Side-chain changes in a nanobody against an HPt domain-containing protein from Nitrosopumilus sp.

Target sequence: MSDEFIKIATEEINEEISELDKLLSTCQNDANIFSSADKFQQHTHKIKGLSPMMGKEELDSFSAILDSLLKKMIGGMTINGIFNDMRDSVSLMKQSMSEPDCDLAEIKSRISKSLNNLK

Starting nanobody (numbered sequentially, like the target): QVKLEESGGGLVQAGRSLRLSCAASEHFGRFAIMGWFRQAPGKERESVAVISIGGGRTSYADSVKGRFTISRDNAKKTLYLQMNSLKPEDTAVYYCAALNENEDFTLSWGQGTQVTVSS

A model of the two together, with the target as the first chain:
Amino acid sequence: MSDEFIKIATEEINEEISELDKLLSTCQNDANIFSSADKFQQHTHKIKGLSPMMGKEELDSFSAILDSLLKKMIGGMTINGIFNDMRDSVSLMKQSMSEPDCDLAEIKSRISKSLNNLK
Amino acid sequence: QVKLEESGGGLVQAGRSLRLSCAASEHFGRFAIMGWFRQAPGKERESVAVISIGGGRTSYADSVKGRFTISRDNAKKTLYLQMNSLKPEDTAVYYCAALNENEDFTLSWGQGTQVTVSS
């Protein structure tokens, strides 16, 4: 993928993460996450789609799992502890954009378990 | 399926200008990123100019900065490349590309338009 395309994709992903951070700042609990799940998902959808352009395999796989969980929440699913999981997710996504050694394994595992326990 | 059709290429003397157009079959709100790429004989395809649709952010290859301008007309579903101060090394087939959000972020390409710059 070309340098110019990677640069624009990177800037767009950083903007989407910033929007997630702003949205999260309006939330205080799990219920607030549920009621805004569609707005969260709009941003994770874009991050998932743009991540391959940057070659960020871990962010790609993580954002795909998080996006899937948010789709389930739009469909009516509730998840205990999702506020803390979202806060940790957004923080680690942000960190992953500037730190090549950022480890997403723990948060990815946590989100995957929540997703798999639904069926 | 998204279709992209380039036009405006041709033979032009060095120092002169051309404007390329790329007509899209879909409204631009369905794309995340669009761009112009070029391929000279015996060389790899390279990006020339890229624009984010939502944010209007642009990035240009160093070889064209200050000479080329990417722009769009959403109402006409058309992406433009204004190419000023053309040089023989700008000779290439120019391709339009678009990253479609609604097709799982697949990249679509036009058929290309030839630009030949004579000294």

All structures and outcomes described here were computed, and none was measured in an experiment.

1. The first step put asparagine in place of the binder's Leu99, a CDR3 residue that lay against Phe5 and Met53 of the target. Predicted affinity fell sharply. Asn99 kept Met53 but lost Phe5, and a new contact between binder Glu101 and target His45 did not compensate. A polar amide probably suited these two hydrophobic neighbors poorly.

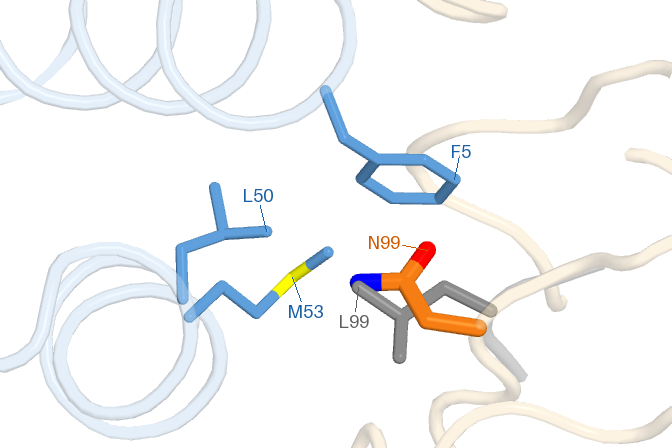
Asparagine in place of Leu99 near target Phe5, Leu50 and Met53, with the old side chain gray, the new one orange and target residues blue. Throughout, dashed lines are the polar contacts of just the one model drawn; the description keeps to bonds found in a majority of the models.

2. The binder next received glutamate in place of Gly54 in CDR2 and lysine in place of Asn100 in CDR3, where neither had a steady target contact. The pair was favored by the calculation and carried forward. Glu54 formed a salt bridge with target Lys46, despite lying near the like charge of target Glu16, while Lys100 found no lasting partner. Binder Glu103 also gained bridges to target Lys48 and Lys71. Charge pairing was the likely benefit, though neither change was tested alone.

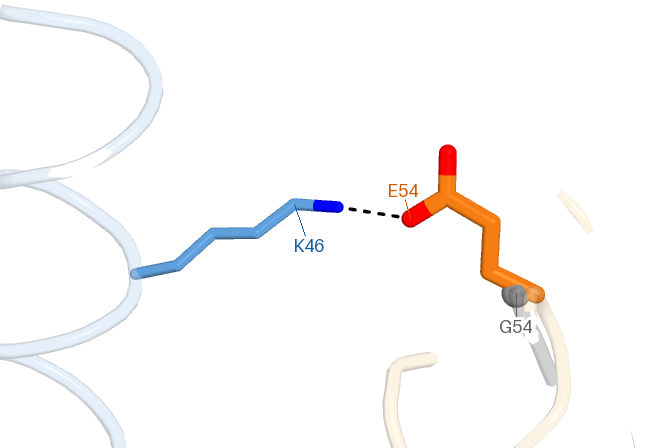
Glutamate in place of Gly54, with target Lys46.

3. Glycine went in place of the binder's Asn102, whose backbone was hydrogen-bonded to target His45. Predicted affinity rose, and this became the best design so far. The backbone bond persisted, while binder Arg57 lost a salt bridge to target Glu15. The contacts did not explain the gain; glycine may have eased the conformation of CDR3.

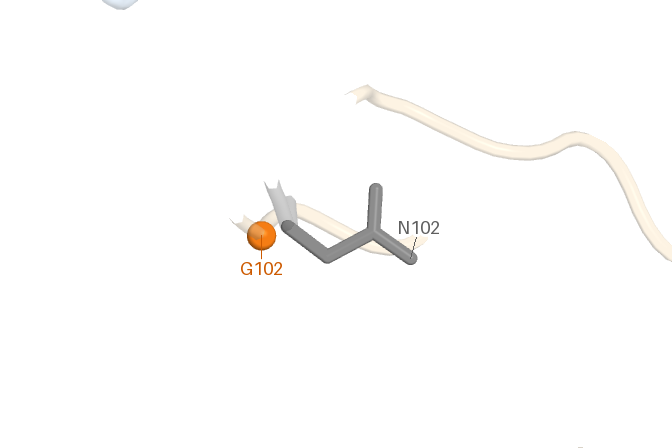
Glycine in place of Asn102, with no target residue near enough to draw.

4. This step put tryptophan in place of the binder's Glu54, Asp104 and Phe105. On the target, Glu54 had paired with Lys46, Asp104 had grazed Lys48, and Phe105 had rested on His45, Lys46, Gly49 and Leu50. The combination was computed to be strongly unfavorable. Trp54 touched Lys46 without a salt bridge, Trp104 had no stable contact, and Trp105 kept only Lys46 and Gly49. Binder Gly102 also lost its backbone bond, suggesting that the added bulk displaced CDR3.

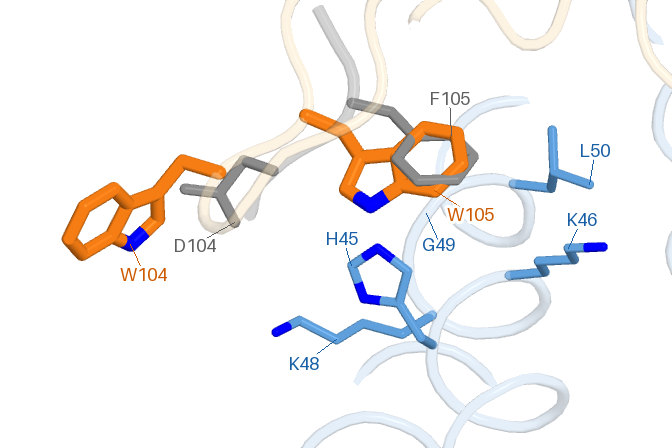
Tryptophan in place of Phe105 and Asp104, with target His45, Lys46, Lys48, Gly49 and Leu50.

5. Isoleucine was tried in place of Thr58, a binder CDR2 residue that only brushed target Ile8. Predicted affinity held about level, and the change was not kept. Ile58 was just as peripheral, so its greater hydrophobicity probably had little to act on. The bridge from binder Arg57 to target Glu15 returned without evident benefit.

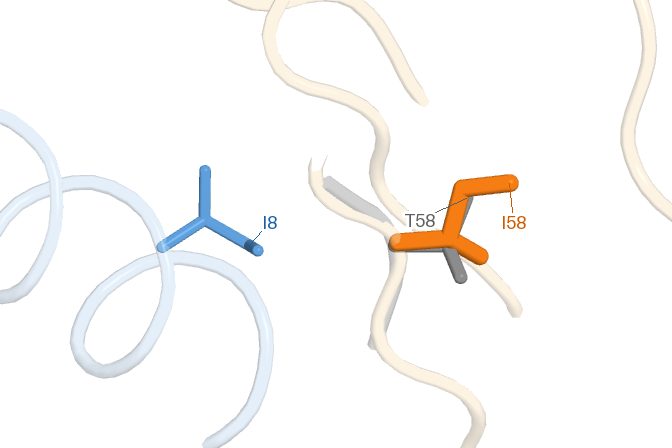
Isoleucine in place of Thr58, with target Ile8.

6. In the binder's CDR1, serine went in place of Gly29, which had no regular contact with the target. The calculation was essentially indifferent, and glycine stayed. Ser29 likewise stood clear of the target, which probably explained the tolerance.

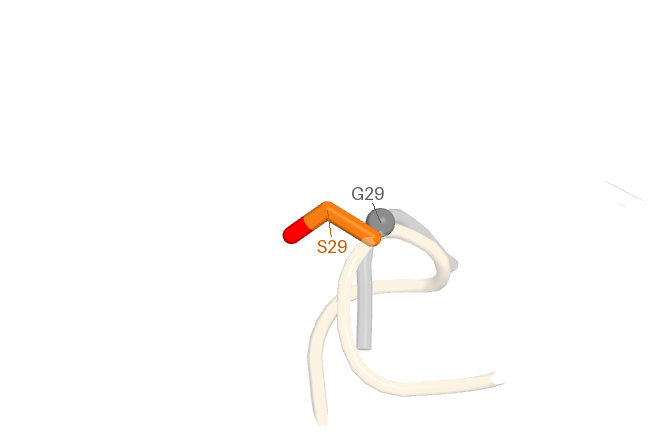
Serine in place of Gly29, with no target residue within drawing range.

7. The binder took alanine in place of Ser52, which hydrogen-bonded to target Glu12, and phenylalanine in place of Gly102, whose backbone bonded to target His45. Together they were heavily disfavored by the calculation. Ala52 still touched Glu12 but had no hydroxyl to offer it, Phe102 hardly reached His45, and binder Glu103 lost target Lys71. Either missing hydrogen bond could have contributed.

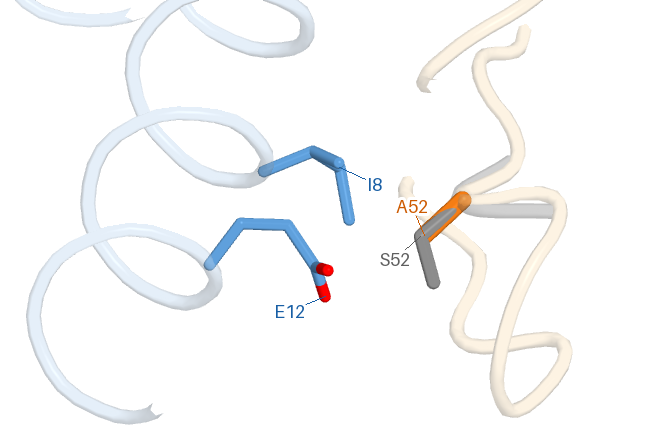
Alanine in place of Ser52, with target Ile8 and Glu12.

8. Three binder changes came together: valine in place of Glu54, phenylalanine in place of Leu99 and histidine in place of Phe105. The old residues had engaged target Lys46, the Phe5 and Met53 pair, and the helical surface from His45 to Leu50, respectively. Predicted affinity dropped steeply. The variant could not be placed reliably, so the cause was uncertain, although it had given up a charge and altered two hydrophobic contacts.

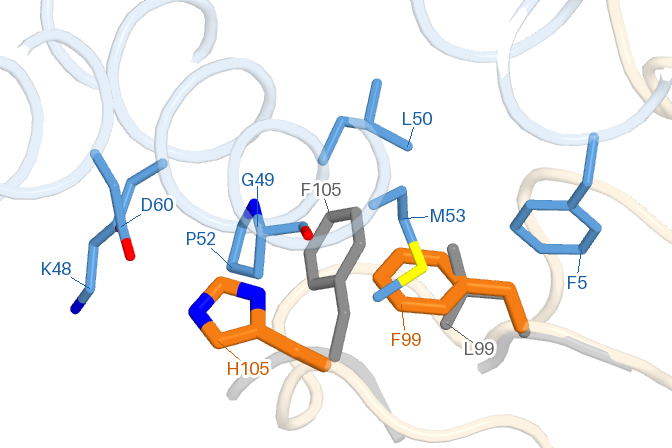
Histidine in place of Phe105 and phenylalanine in place of Leu99, overlaid on the earlier pose near target Phe5, Gly49, Leu50 and Met53.

9. This step put isoleucine in place of the binder's Arg57 and Thr58, and proline in place of Asp104. Arg57 had touched target Glu11 and paired with target Glu12, while the other two had marginal contacts. The set was computed to be very unfavorable, and no dependable pose emerged. Since Ile58 alone had been neutral, the lost positive charge or proline's constraint on CDR3 was the likelier cause.

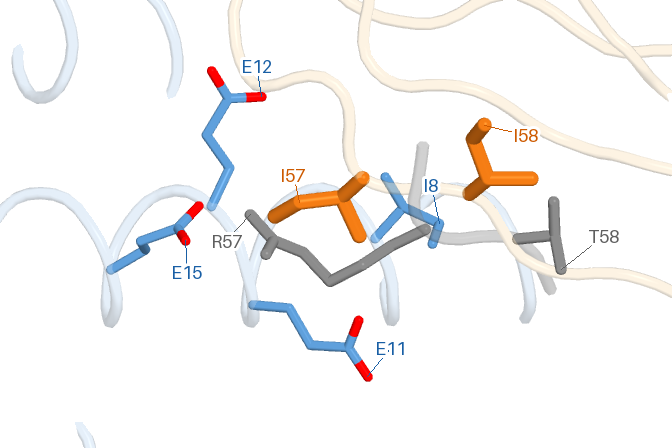
Isoleucine in place of Arg57 and Thr58, with target Ile8, Glu11, Glu12 and Glu15.

10. The binder's CDR3 received aspartate in place of Glu103, isoleucine in place of Phe105 and threonine in place of Leu107. These had contacted target Lys71, the His45 to Leu50 surface and Phe5, respectively. The calculation strongly disfavored the result and left its placement unresolved. All three side chains were smaller, so they may have fallen short of their partners.

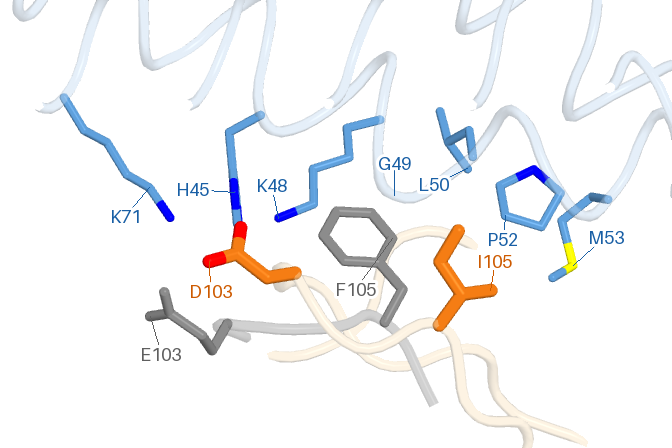
Isoleucine in place of Phe105 and aspartate in place of Glu103, overlaid on the earlier pose near target His45, Gly49, Leu50 and Lys71.

11. Alanine went in place of the binder's Leu107, which sat against target Phe5. This single change caused a large fall in predicted affinity, with no trustworthy pose. A methyl group probably could not cover the aromatic ring as leucine had.

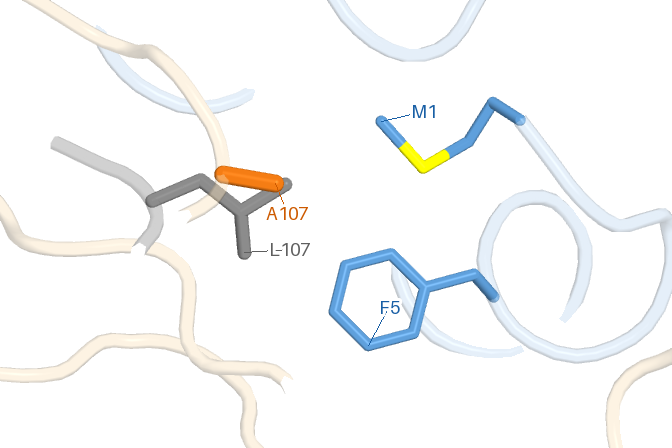
Alanine in place of Leu107, with target Met1 and Phe5.

12. The binder was given isoleucine in place of Ser52, lysine in place of Ser59 and glycine in place of Glu101. On the target, Ser52 had bonded to Glu12, Ser59 had lain against Glu4 and Ile8, and Glu101 had skimmed Lys46. Predicted affinity fell far, and the binding arrangement became uncertain. Larger residues at the two serine positions may have crowded the target helix, but no change was isolated.

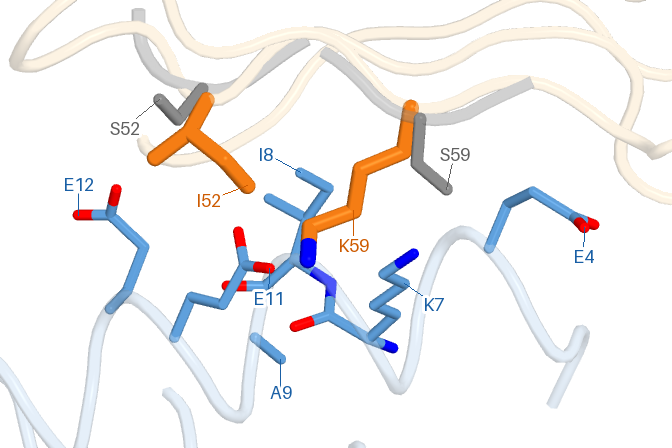
Lysine in place of Ser59 and isoleucine in place of Ser52, overlaid on the earlier pose near target Glu4, Ile8 and Glu12.

13. Leucine in place of Phe28 and serine in place of Arg30, both in the binder's CDR1, accompanied isoleucine in place of Thr58. Of the old residues, only Thr58 had reached the target, lightly, at Ile8. The set was computed to be about neutral and was not retained. Leu28 and Ser30 stayed off the interface and Ile58 at its edge, which probably left little to gain or lose.

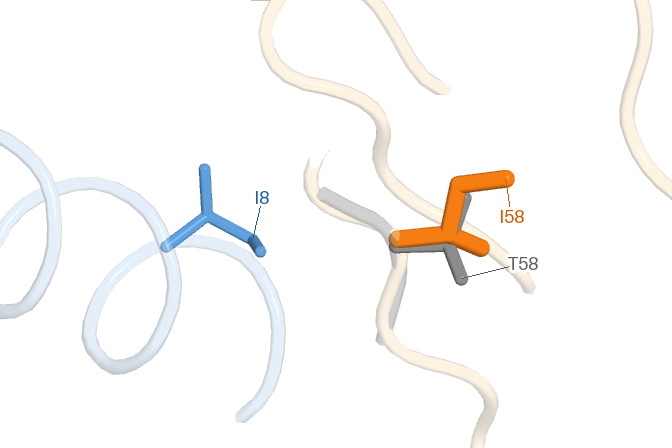
Isoleucine in place of Thr58, beside target Ile8.

14. The binder received glutamine in place of Gly102 and leucine in place of Phe105, whose contacts had spanned target His45 to Leu50. The calculation disfavored the pair by a wide margin and gave no convincing pose. Leucine may have been a poor substitute for the flat ring, though glutamine could also have disturbed the loop.

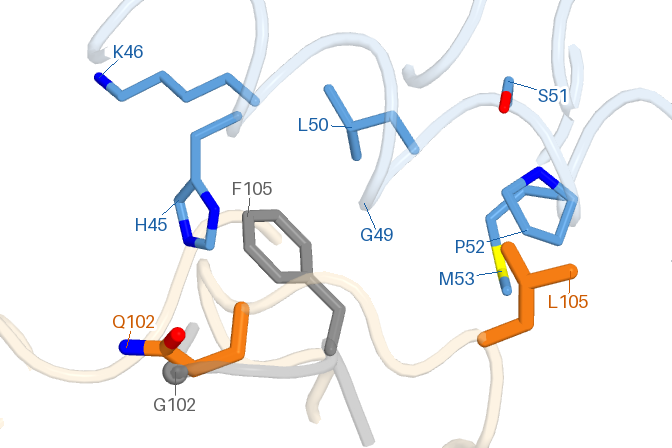
Leucine in place of Phe105 and glutamine in place of Gly102, overlaid on the earlier pose near target His45, Lys46, Gly49 and Leu50.

15. This step put leucine in place of Phe28, serine in place of Gly29 and arginine in place of Gly55, three binder positions without persistent target contacts. Predicted affinity rose, and all three changes joined the best design so far. In CDR2, Arg55 formed salt bridges with target Glu12 and Glu16 and lay against Glu15. Binder Arg57 left target Glu11 and paired with Glu15. Leu28 and Ser29 made no contacts and had each appeared in a neutral step, so arginine's match to this acidic helix face was the likeliest explanation, although it was not tested alone.

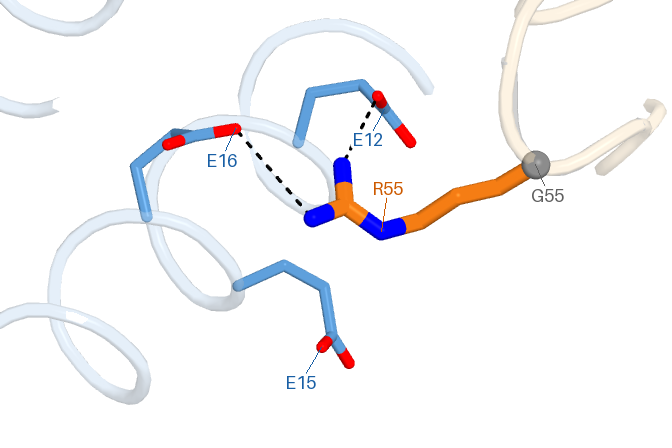
Arginine in place of Gly55, with target Glu12, Glu15 and Glu16.

16. Serine went in place of the binder's Arg57 and Gly102, and leucine in place of Phe105. Their target partners had been Glu15, His45 and the His45 to Leu50 surface, respectively. The combination was computed to be markedly unfavorable. Ser57 and Ser102 made only glancing contacts, Leu105 shifted to target Pro52 and Met53, and binder Glu103 lost target Lys71. CDR3 appeared to have slipped while CDR2 lost a salt bridge.

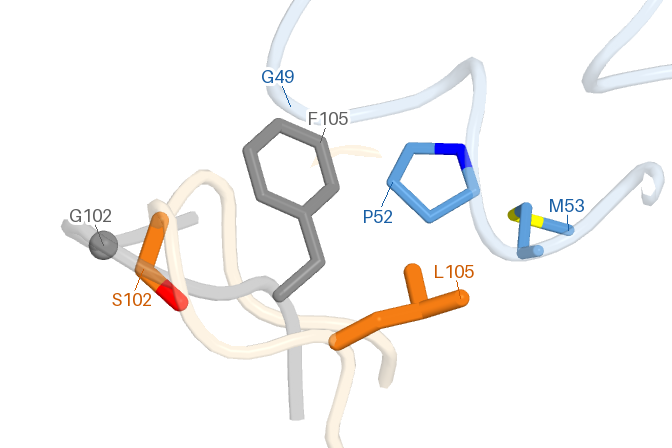
Leucine in place of Phe105 and serine in place of Gly102, with the old binder overlaid on the new pose near target Gly49, Pro52 and Met53.

17. The binder took lysine in place of Ile33, histidine in place of Arg55 and glutamine in place of Gly102. On the target, Ile33 of CDR1 had covered Phe5, Ile8 and Ala9, Arg55 had bridged Glu12 and Glu16, and Gly102 had bonded to His45. Predicted affinity fell greatly, and the complex could not be modelled with confidence. A charge against a hydrophobic patch, or mostly uncharged histidine beside the glutamates, could each have been costly.

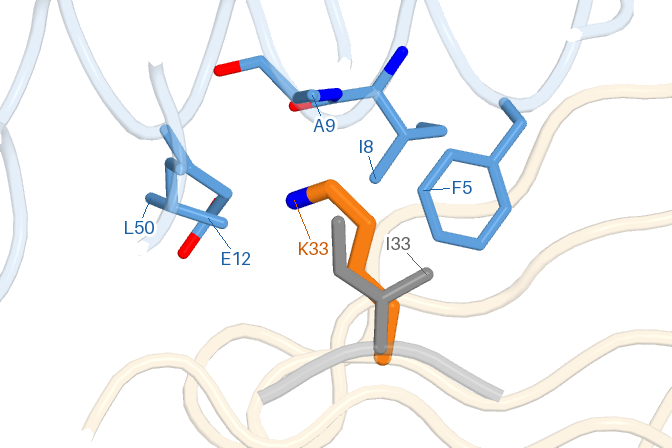
Lysine in place of Ile33, overlaid on the earlier pose near target Phe5, Ile8 and Ala9.

18. Threonine went in place of the binder's Leu99, which touched target Phe5 and Met53, and methionine in place of Glu103, the partner of target Lys71. The pair was strongly disfavored by the calculation. Thr99 lost Phe5, as asparagine had, and Met103 made no steady contact. Binder Gly102 and Phe105 both lost target His45, and Phe105 moved from Gly49 toward Met53. Removing a hydrophobic contact and a salt bridge together probably let CDR3 shift.

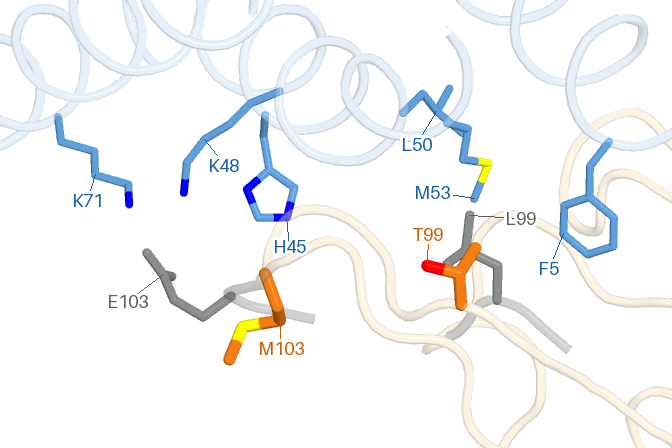
Threonine in place of Leu99 and methionine in place of Glu103, with target Phe5, His45, Met53 and Lys71.

The best design overall came from step 15. It carried Leu28, Ser29, Glu54, Arg55, Lys100 and Gly102, with a confidently modelled interface and a predicted affinity far above that of the starting nanobody.

Final sequence: QVKLEESGGGLVQAGRSLRLSCAASEHLSRFAIMGWFRQAPGKERESVAVISIERGRTSYADSVKGRFTISRDNAKKTLYLQMNSLKPEDTAVYYCAALKEGEDFTLSWGQGTQVTVSS

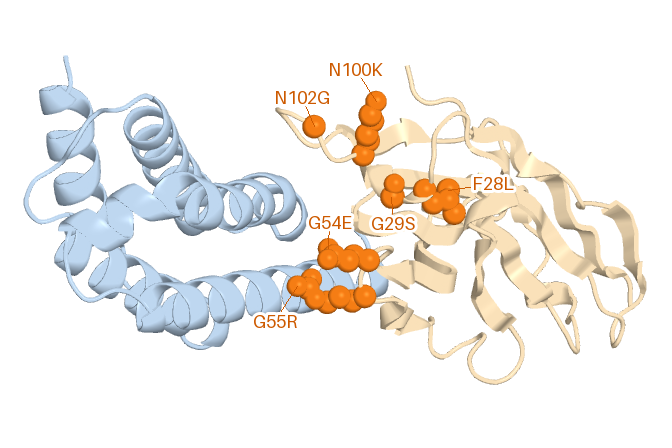
The final complex, with the target pale blue, the binder pale orange and side chains that differ from the start as orange spheres.

For this target, the predictions favored hydrophobic cover over Phe5 and Ile8, supplied by the binder's Ile33, Phe37, Val50, Leu99 and Leu107. Single changes gave the clearest evidence: both asparagine at 99 and alanine at 107 were strongly disfavored. The predictions also favored phenylalanine at binder position 105 against target His45 to Leu50, and glycine at 102. Every replacement for either fared poorly, though always alongside other changes.

Around this core, the favored designs matched the target's charges. Binder arginines at 55 and 57 faced target Glu12, Glu15 and Glu16, while glutamates at 54 and 103 met target Lys46 and Lys71. Small binder serines at 47, 52 and 59 lay along the target's N-terminal stretch, the first two forming hydrogen bonds. Binder positions 28 to 30 and 58 tolerated the changes tried. The predictions argued against smaller or polar residues in the hydrophobic core, and against combinations that added bulk to CDR3 or removed its hydrogen bond and salt bridge.